Mutational analysis of a nanobody designed against a Nocardioides response regulator

The binder, a 116-residue nanobody, covered a surface of helices and adjoining loops on a response regulator transcription factor from Nocardioides sp. This surface mixed nonpolar side chains with glutamate, arginine and histidine. All structures and binding outcomes were computational predictions, and none was measured.

Target sequence: MRETSHRDRDWGLSPRELEVLQMIGHGLSNVEICLRLHLSMNTIKTHIRTAYRRIGVNTRAKAVIWAYRNGLVEENAEWVEEASPDVGDTPTRNEA

Starting binder sequence: QVQLVESGGGLVQPRGSLRLSCAASGFVGSIIDMSWYRQAPGKEREMVSTITILTGSTNYSDSVKGRFTISRDNAKNTVYLHMNSLKPEDTAVYYCNAFMPKSSPWGQGTQVTVSS

Numbering is sequential along each chain and follows no antibody scheme. Target residues are labelled as such, and all others belong to the binder. Each mutant was made from, and compared with, the best design so far (the baseline), which stayed unchanged unless stated.

1. The D33Q/L54Q/T58D mutant was predicted to bind about as well as the baseline. In the starting design, D33 formed a salt bridge with target R36, L54 lay against target L18, Q22 and L72, and T58 grazed target R16. The mutant could not be placed reliably, so its contacts could not explain why removing a paired charge and a nonpolar side chain made so little difference.

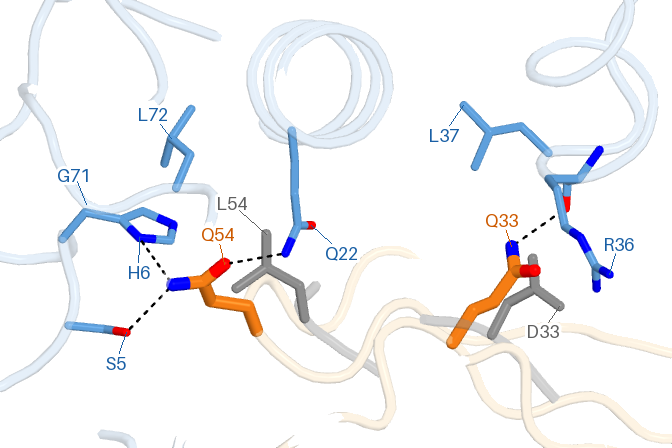
L54Q and D33Q near target Q22, R36, L37 and L72, with old side chains in gray, new ones in orange and target residues in blue. Throughout, dashed lines are the polar contacts of just the one model drawn; the discussion ignores those that don't recur across predictions.

2. We judged S30G/F99Y a gain for predicted binding, and it became the baseline. In CDR1, glycine gave up the light contact of S30 with target E75 and A77. In CDR3, Y99 rested on target L28 and R36 as phenylalanine had, an aromatic ring suiting both leucine and the flat face of arginine. The binder shifted, but no new contact accounted for the gain.

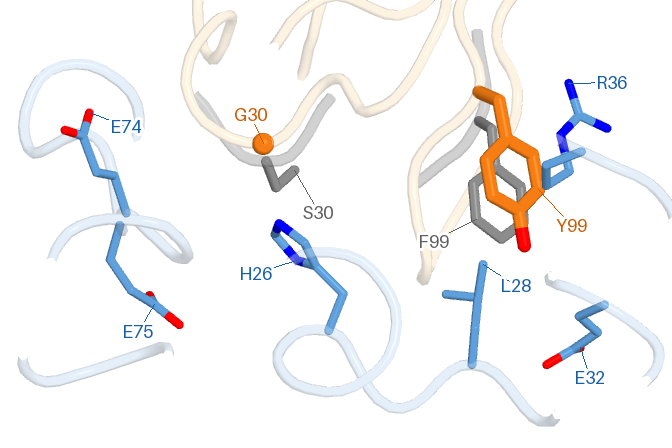
F99Y and S30G with target L28, R36, E74 and E75.

3. The predicted effect of I32F/T55V on affinity was detrimental. I32 had nestled against target M23 and H26, while T55 had touched target P15 and hydrogen-bonded to target E19. No dependable pose emerged, but valine lacks the hydroxyl for that bond, and phenylalanine may have been too bulky.

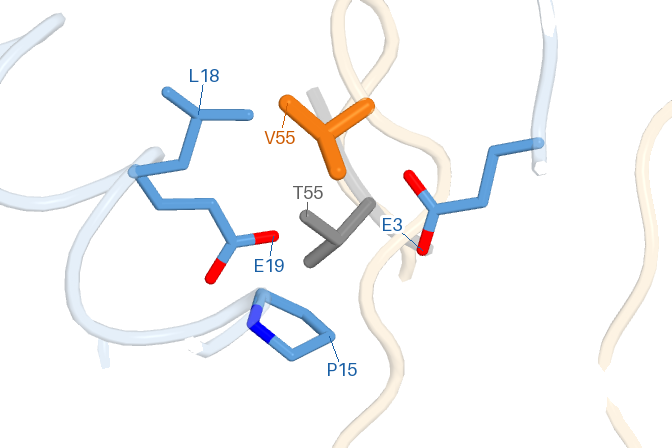
T55V with target P15, L18 and E19.

4. For L54I/Y99K, binding was expected to be far weaker than the baseline's. L54 had met target L18, Q22 and L72, and Y99 had covered target L28 and R36. The mutant's placement was uncertain. Lysine plausibly traded ring packing for repulsion from the arginine, and isoleucine, which branches nearer the backbone, may have fitted the leucine site poorly.

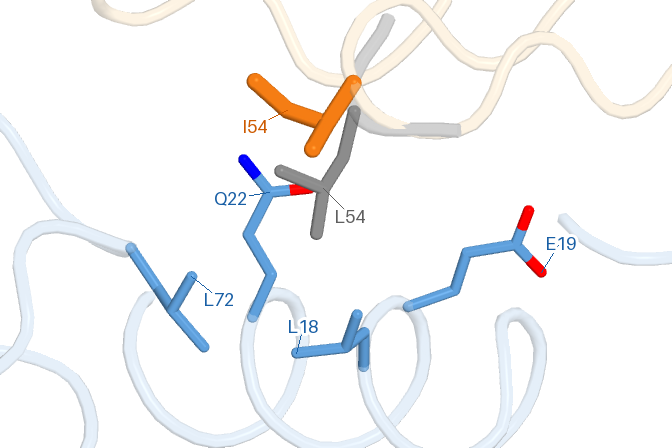
L54I laid onto the baseline pose, with target L18, Q22 and L72.

5. The I32V/P101N mutant was predicted to bind less avidly than the baseline. Both original residues had leaned on target H26, and I32 also reached target M23. A shorter valine and a polar asparagine may have thinned the nonpolar cover around the histidine, although no reliable model was available to show this.

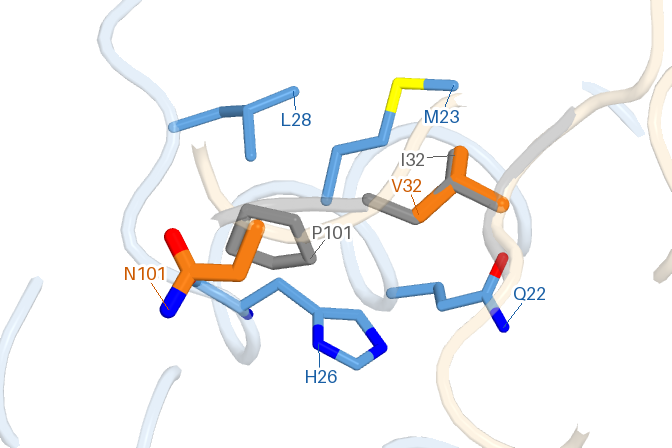
I32V and P101N laid onto the baseline pose, with target M23 and H26.

6. We rated G30S/P101G neutral for predicted binding. In a shifted pose, the restored serine brushed target H26 and E74, while G101 lost the proline's packing against target H26. That proline contact therefore seemed dispensable, at least in this combination.

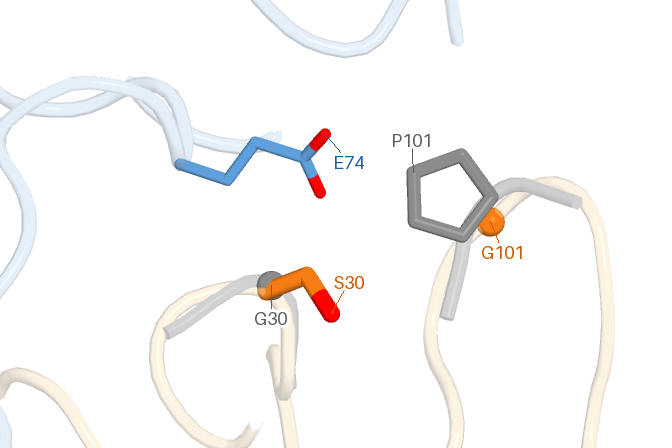
G30S and P101G with target E74, the old binder laid onto the new pose.

7. The computed effect of Y99E/P101T on affinity was strongly detrimental. These CDR3 positions had together engaged target H26, L28 and R36, and the mutant had no well-defined pose. Glutamate might in principle pair with the arginine, so the result suggested that ring packing mattered more than charge, though P101T could have contributed.

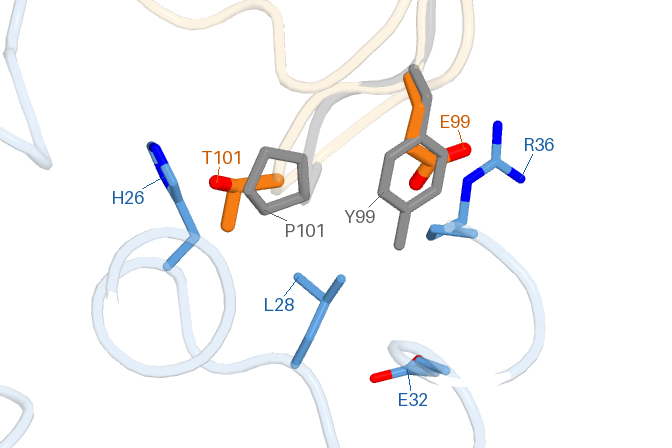
Y99E and P101T laid onto the baseline pose, with target H26, L28 and R36.

8. For G29R/T52I, binding was expected to be far stronger than the baseline's, and both mutations were carried forward. G29 had grazed target E74, whereas R29 found no lasting partner. In CDR2, I52 gave up the threonine's hydrogen bond to target E19 but still lay against that residue and now reached target L37. As the binder moved, P101 also met target L28. The added nonpolar contact probably outweighed the lost bond.

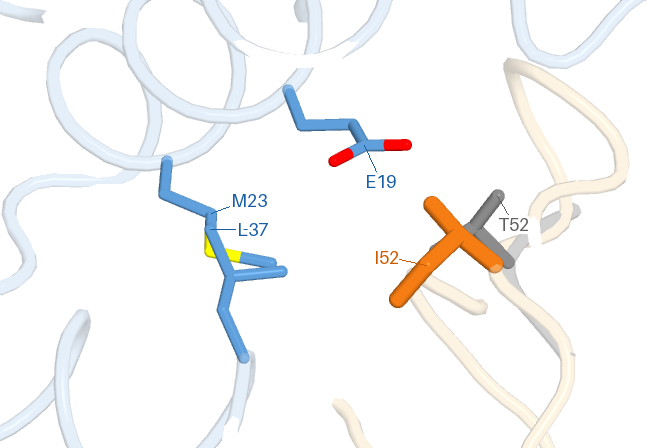
T52I with target E19, M23 and L37, the old binder laid onto the new pose.

9. The I53K/S57R mutant was predicted to bind far less avidly than the baseline. I53 had rested on target W79, and S57 had hydrogen-bonded to target E19. The new contacts could not be assigned. Despite its complementary charge, arginine may have been too long to replace serine, and lysine put a charge where a nonpolar side chain had been.

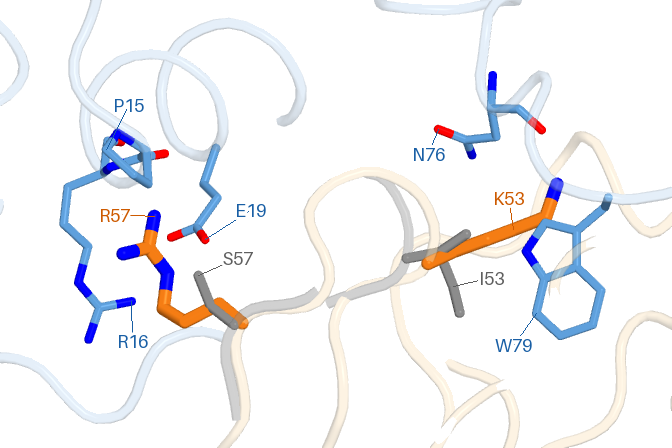
S57R and I53K laid onto the baseline pose, with target R16, E19 and W79.

10. We judged F27Y/S35K a loss for predicted binding. Neither ring at position 27 engaged the target consistently. S35 had only skimmed target R36, but K35 brought a like charge close to it, making repulsion a likely cause. I32 also lost contact with target M23, and P101 with target L28.

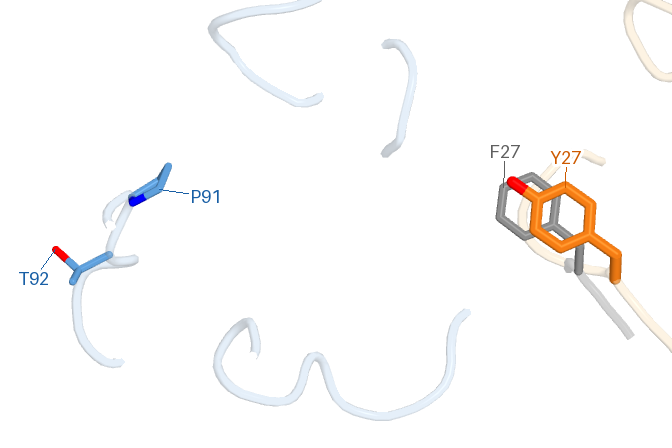
F27Y with target P91 and T92.

11. The modelled effect of T50P/L54I/S57D on affinity was strongly detrimental. T50 had lightly touched target H38, L54 had sat against target L18, Q22 and L72, and S57 had bonded to target E19. With no trustworthy pose, several explanations remained: aspartate repelling the glutamate, proline distorting the backbone, or isoleucine fitting badly.

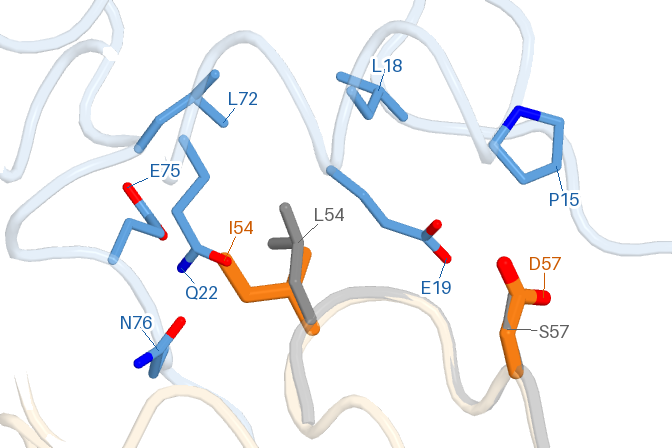
L54I and S57D laid onto the baseline pose, with target L18, E19, Q22 and L72.

12. For I32H/N59D/P101R, binding was expected to be far weaker than the baseline's. I32 and P101 had together covered target M23, H26 and L28, and N59 had adjoined target H38. The mutant's orientation was unresolved, but the more polar histidine and large, charged arginine probably suited the partly nonpolar patch poorly.

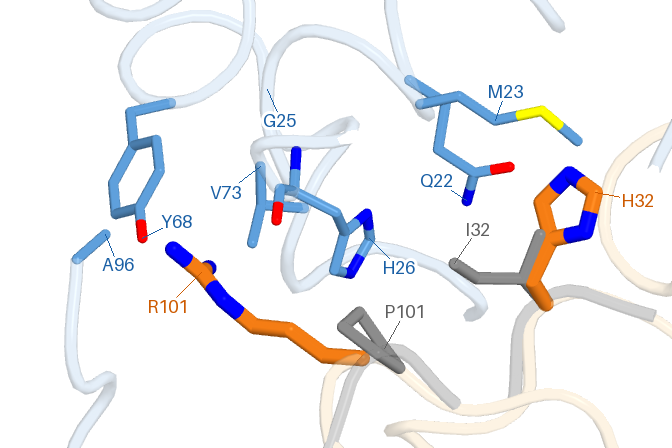
I32H and P101R laid onto the baseline pose, with target Q22, M23 and H26.

13. The F27A/I31T/N59D mutant was predicted to bind less avidly than the baseline. The pose changed, position 27 remained without a steady partner, and T31 gained a glancing contact with target N76. D59 hydrogen-bonded to target H38, against which asparagine had packed. These contacts did not clearly explain the decline.

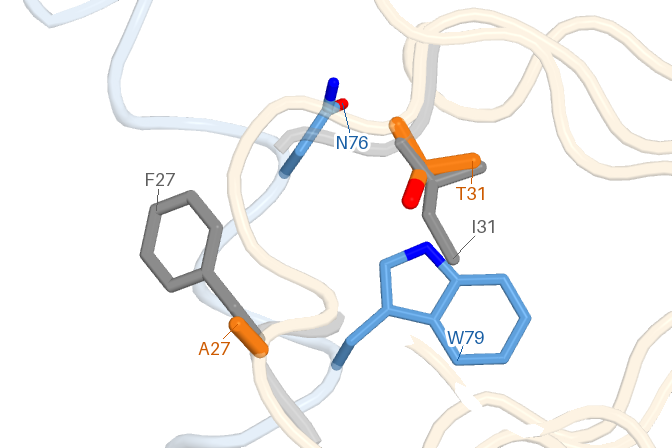
F27A and I31T with target N76 and W79, the old binder laid onto the new pose.

14. We rated L54F/S57T a setback for predicted binding. F54 retained the leucine's partners, target L18, Q22 and L72, and T57 kept the hydrogen bond to target E19. The binder nevertheless moved, perhaps because the larger side chains fitted the same sites less comfortably.

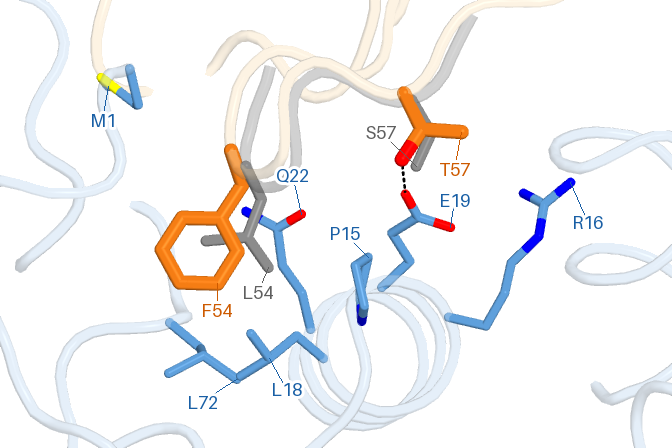
L54F and S57T with target L18, E19, Q22 and L72, the old binder laid onto the new pose.

15. Essentially no effect on affinity was expected from I53P/Y99F. Proline lost the contact of I53 with target W79, while F99 still covered target L28 and R36, suggesting that the tyrosine hydroxyl mattered little. In the altered pose, I52 left target L37 and R29 formed a salt bridge with target E74, so losses and gains may have cancelled.

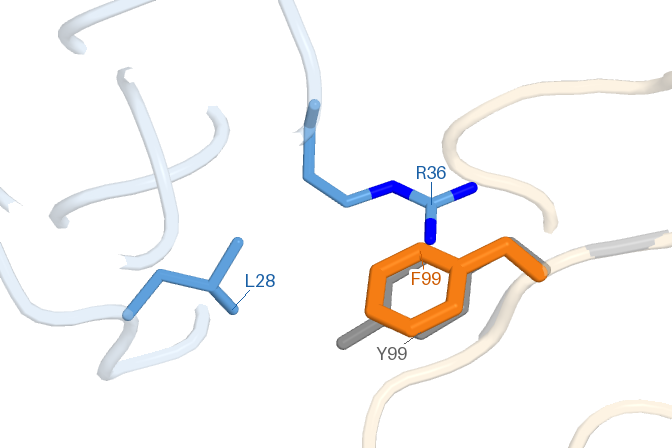
Y99F with target L28 and R36, the old binder laid onto the new pose.

16. For R29G/S35G/N59Y, binding was expected to be stronger, and this mutant became the baseline. Y59 lay against target H38 as asparagine had, plausibly offering it a broader, aromatic face. G35 lost a marginal contact with target R36, G29 brushed target E74 and N76, and the shifted pose brought F27 onto target N76. No single mutation could be credited, but the arginine acquired in mutant 8 appeared unnecessary.

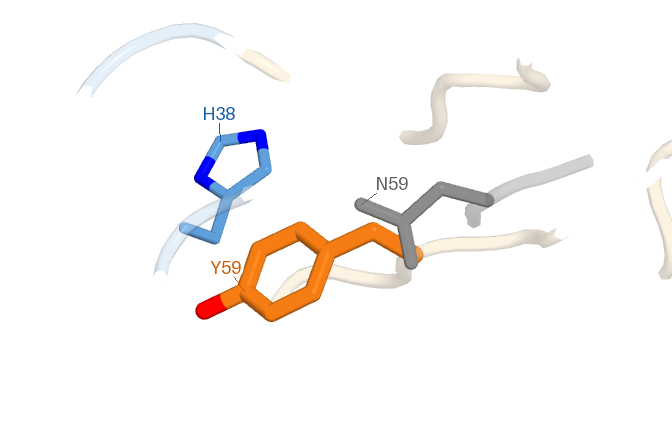
N59Y with target H38.

17. The G26D/F27Y mutant was predicted to bind about as well as the baseline. Position 26 had no stable contact before or after. F27 had packed against target N76 and E78, with a backbone hydrogen bond to the former, whereas Y27 only grazed target E74 after the binder moved. These loop contacts thus seemed to contribute little.

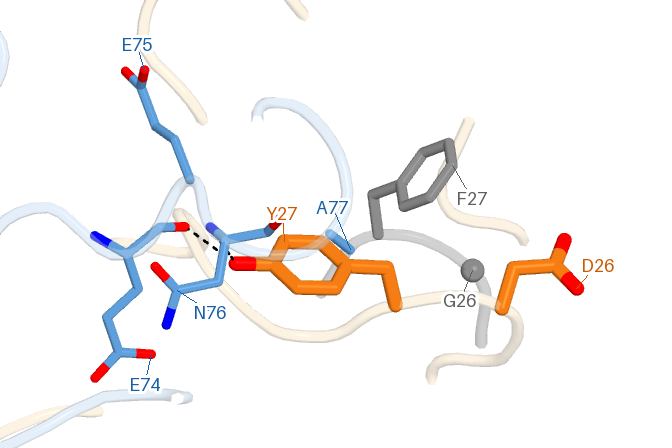
F27Y and G26D with target E74 and N76, the old binder laid onto the new pose.

18. We judged V28A/Y99N a large loss for predicted binding. N99 still reached target R36 but no longer met target L28. A28 lost the valine's packing against target W79 and merely skimmed target E81, while F27 left target N76 in the shifted pose. Both mutations removed nonpolar contact, and either could have been responsible.

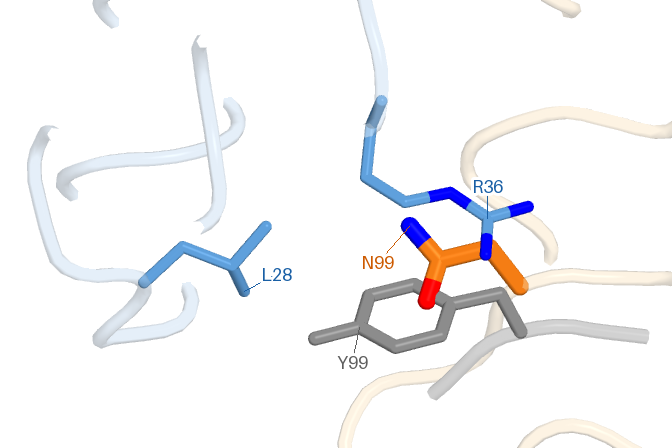
Y99N with target L28 and R36.

19. The predicted effect of L54M/P101V on affinity was strongly detrimental. The binder moved, with M54 keeping target L18 and Q22 but losing target L72, and V101 keeping target H26 but losing target L28. Both replacements were nonpolar, so shape probably mattered as well as hydrophobicity.

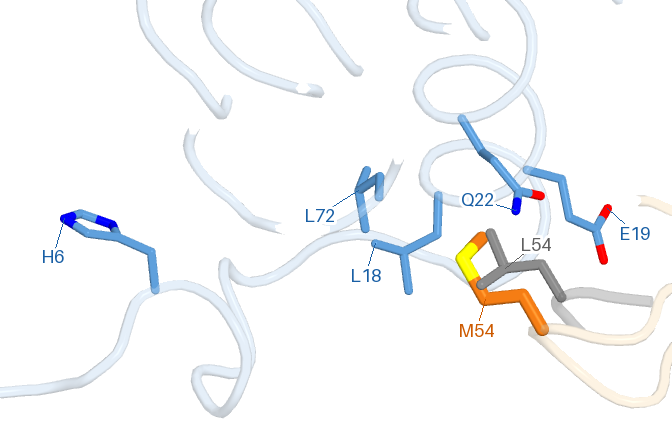
L54M with target L18, Q22 and L72.

The best design was mutant 16, which differed from the start by S30G/S35G/T52I/N59Y/F99Y. It was predicted to bind far more strongly than the starting design, and its interface was modelled with confidence.

Final binder sequence: QVQLVESGGGLVQPRGSLRLSCAASGFVGGIIDMGWYRQAPGKEREMVSTIIILTGSTYYSDSVKGRFTISRDNAKNTVYLHMNSLKPEDTAVYYCNAYMPKSSPWGQGTQVTVSS

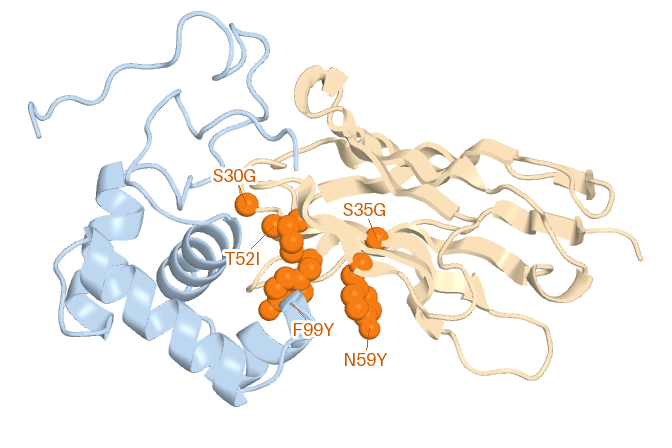
The final complex, with the target in pale blue, the binder in pale orange and side chains that differ from the start as orange spheres.

Because mutations always came in groups, preferences at single positions remained inferences. In CDR2, the predictions favored isoleucine at 52 against target E19 and L37, small hydroxyl side chains (T55 and S57) bonding to target E19, and tyrosine at 59 against target H38. They also favored leucine at 54 against target L18, Q22 and L72. Mutants with other nonpolar residues there all fared worse, although one with glutamine was neutral.

In CDR1 and CDR3, they favored isoleucine at 32 against target M23 and H26, a small residue at 35, and tyrosine or phenylalanine at 99 across target L28 and R36. The final interface also paired D33 with target R36, set P101 against target H26 and L28, and placed V28 and framework N77 on target W79, though D33 and P101 were each replaced once without net cost. The predictions argued against positive charge beside target R36, charged or larger residues at 57, aspartate at 59, and loss of the aromatic ring at 99.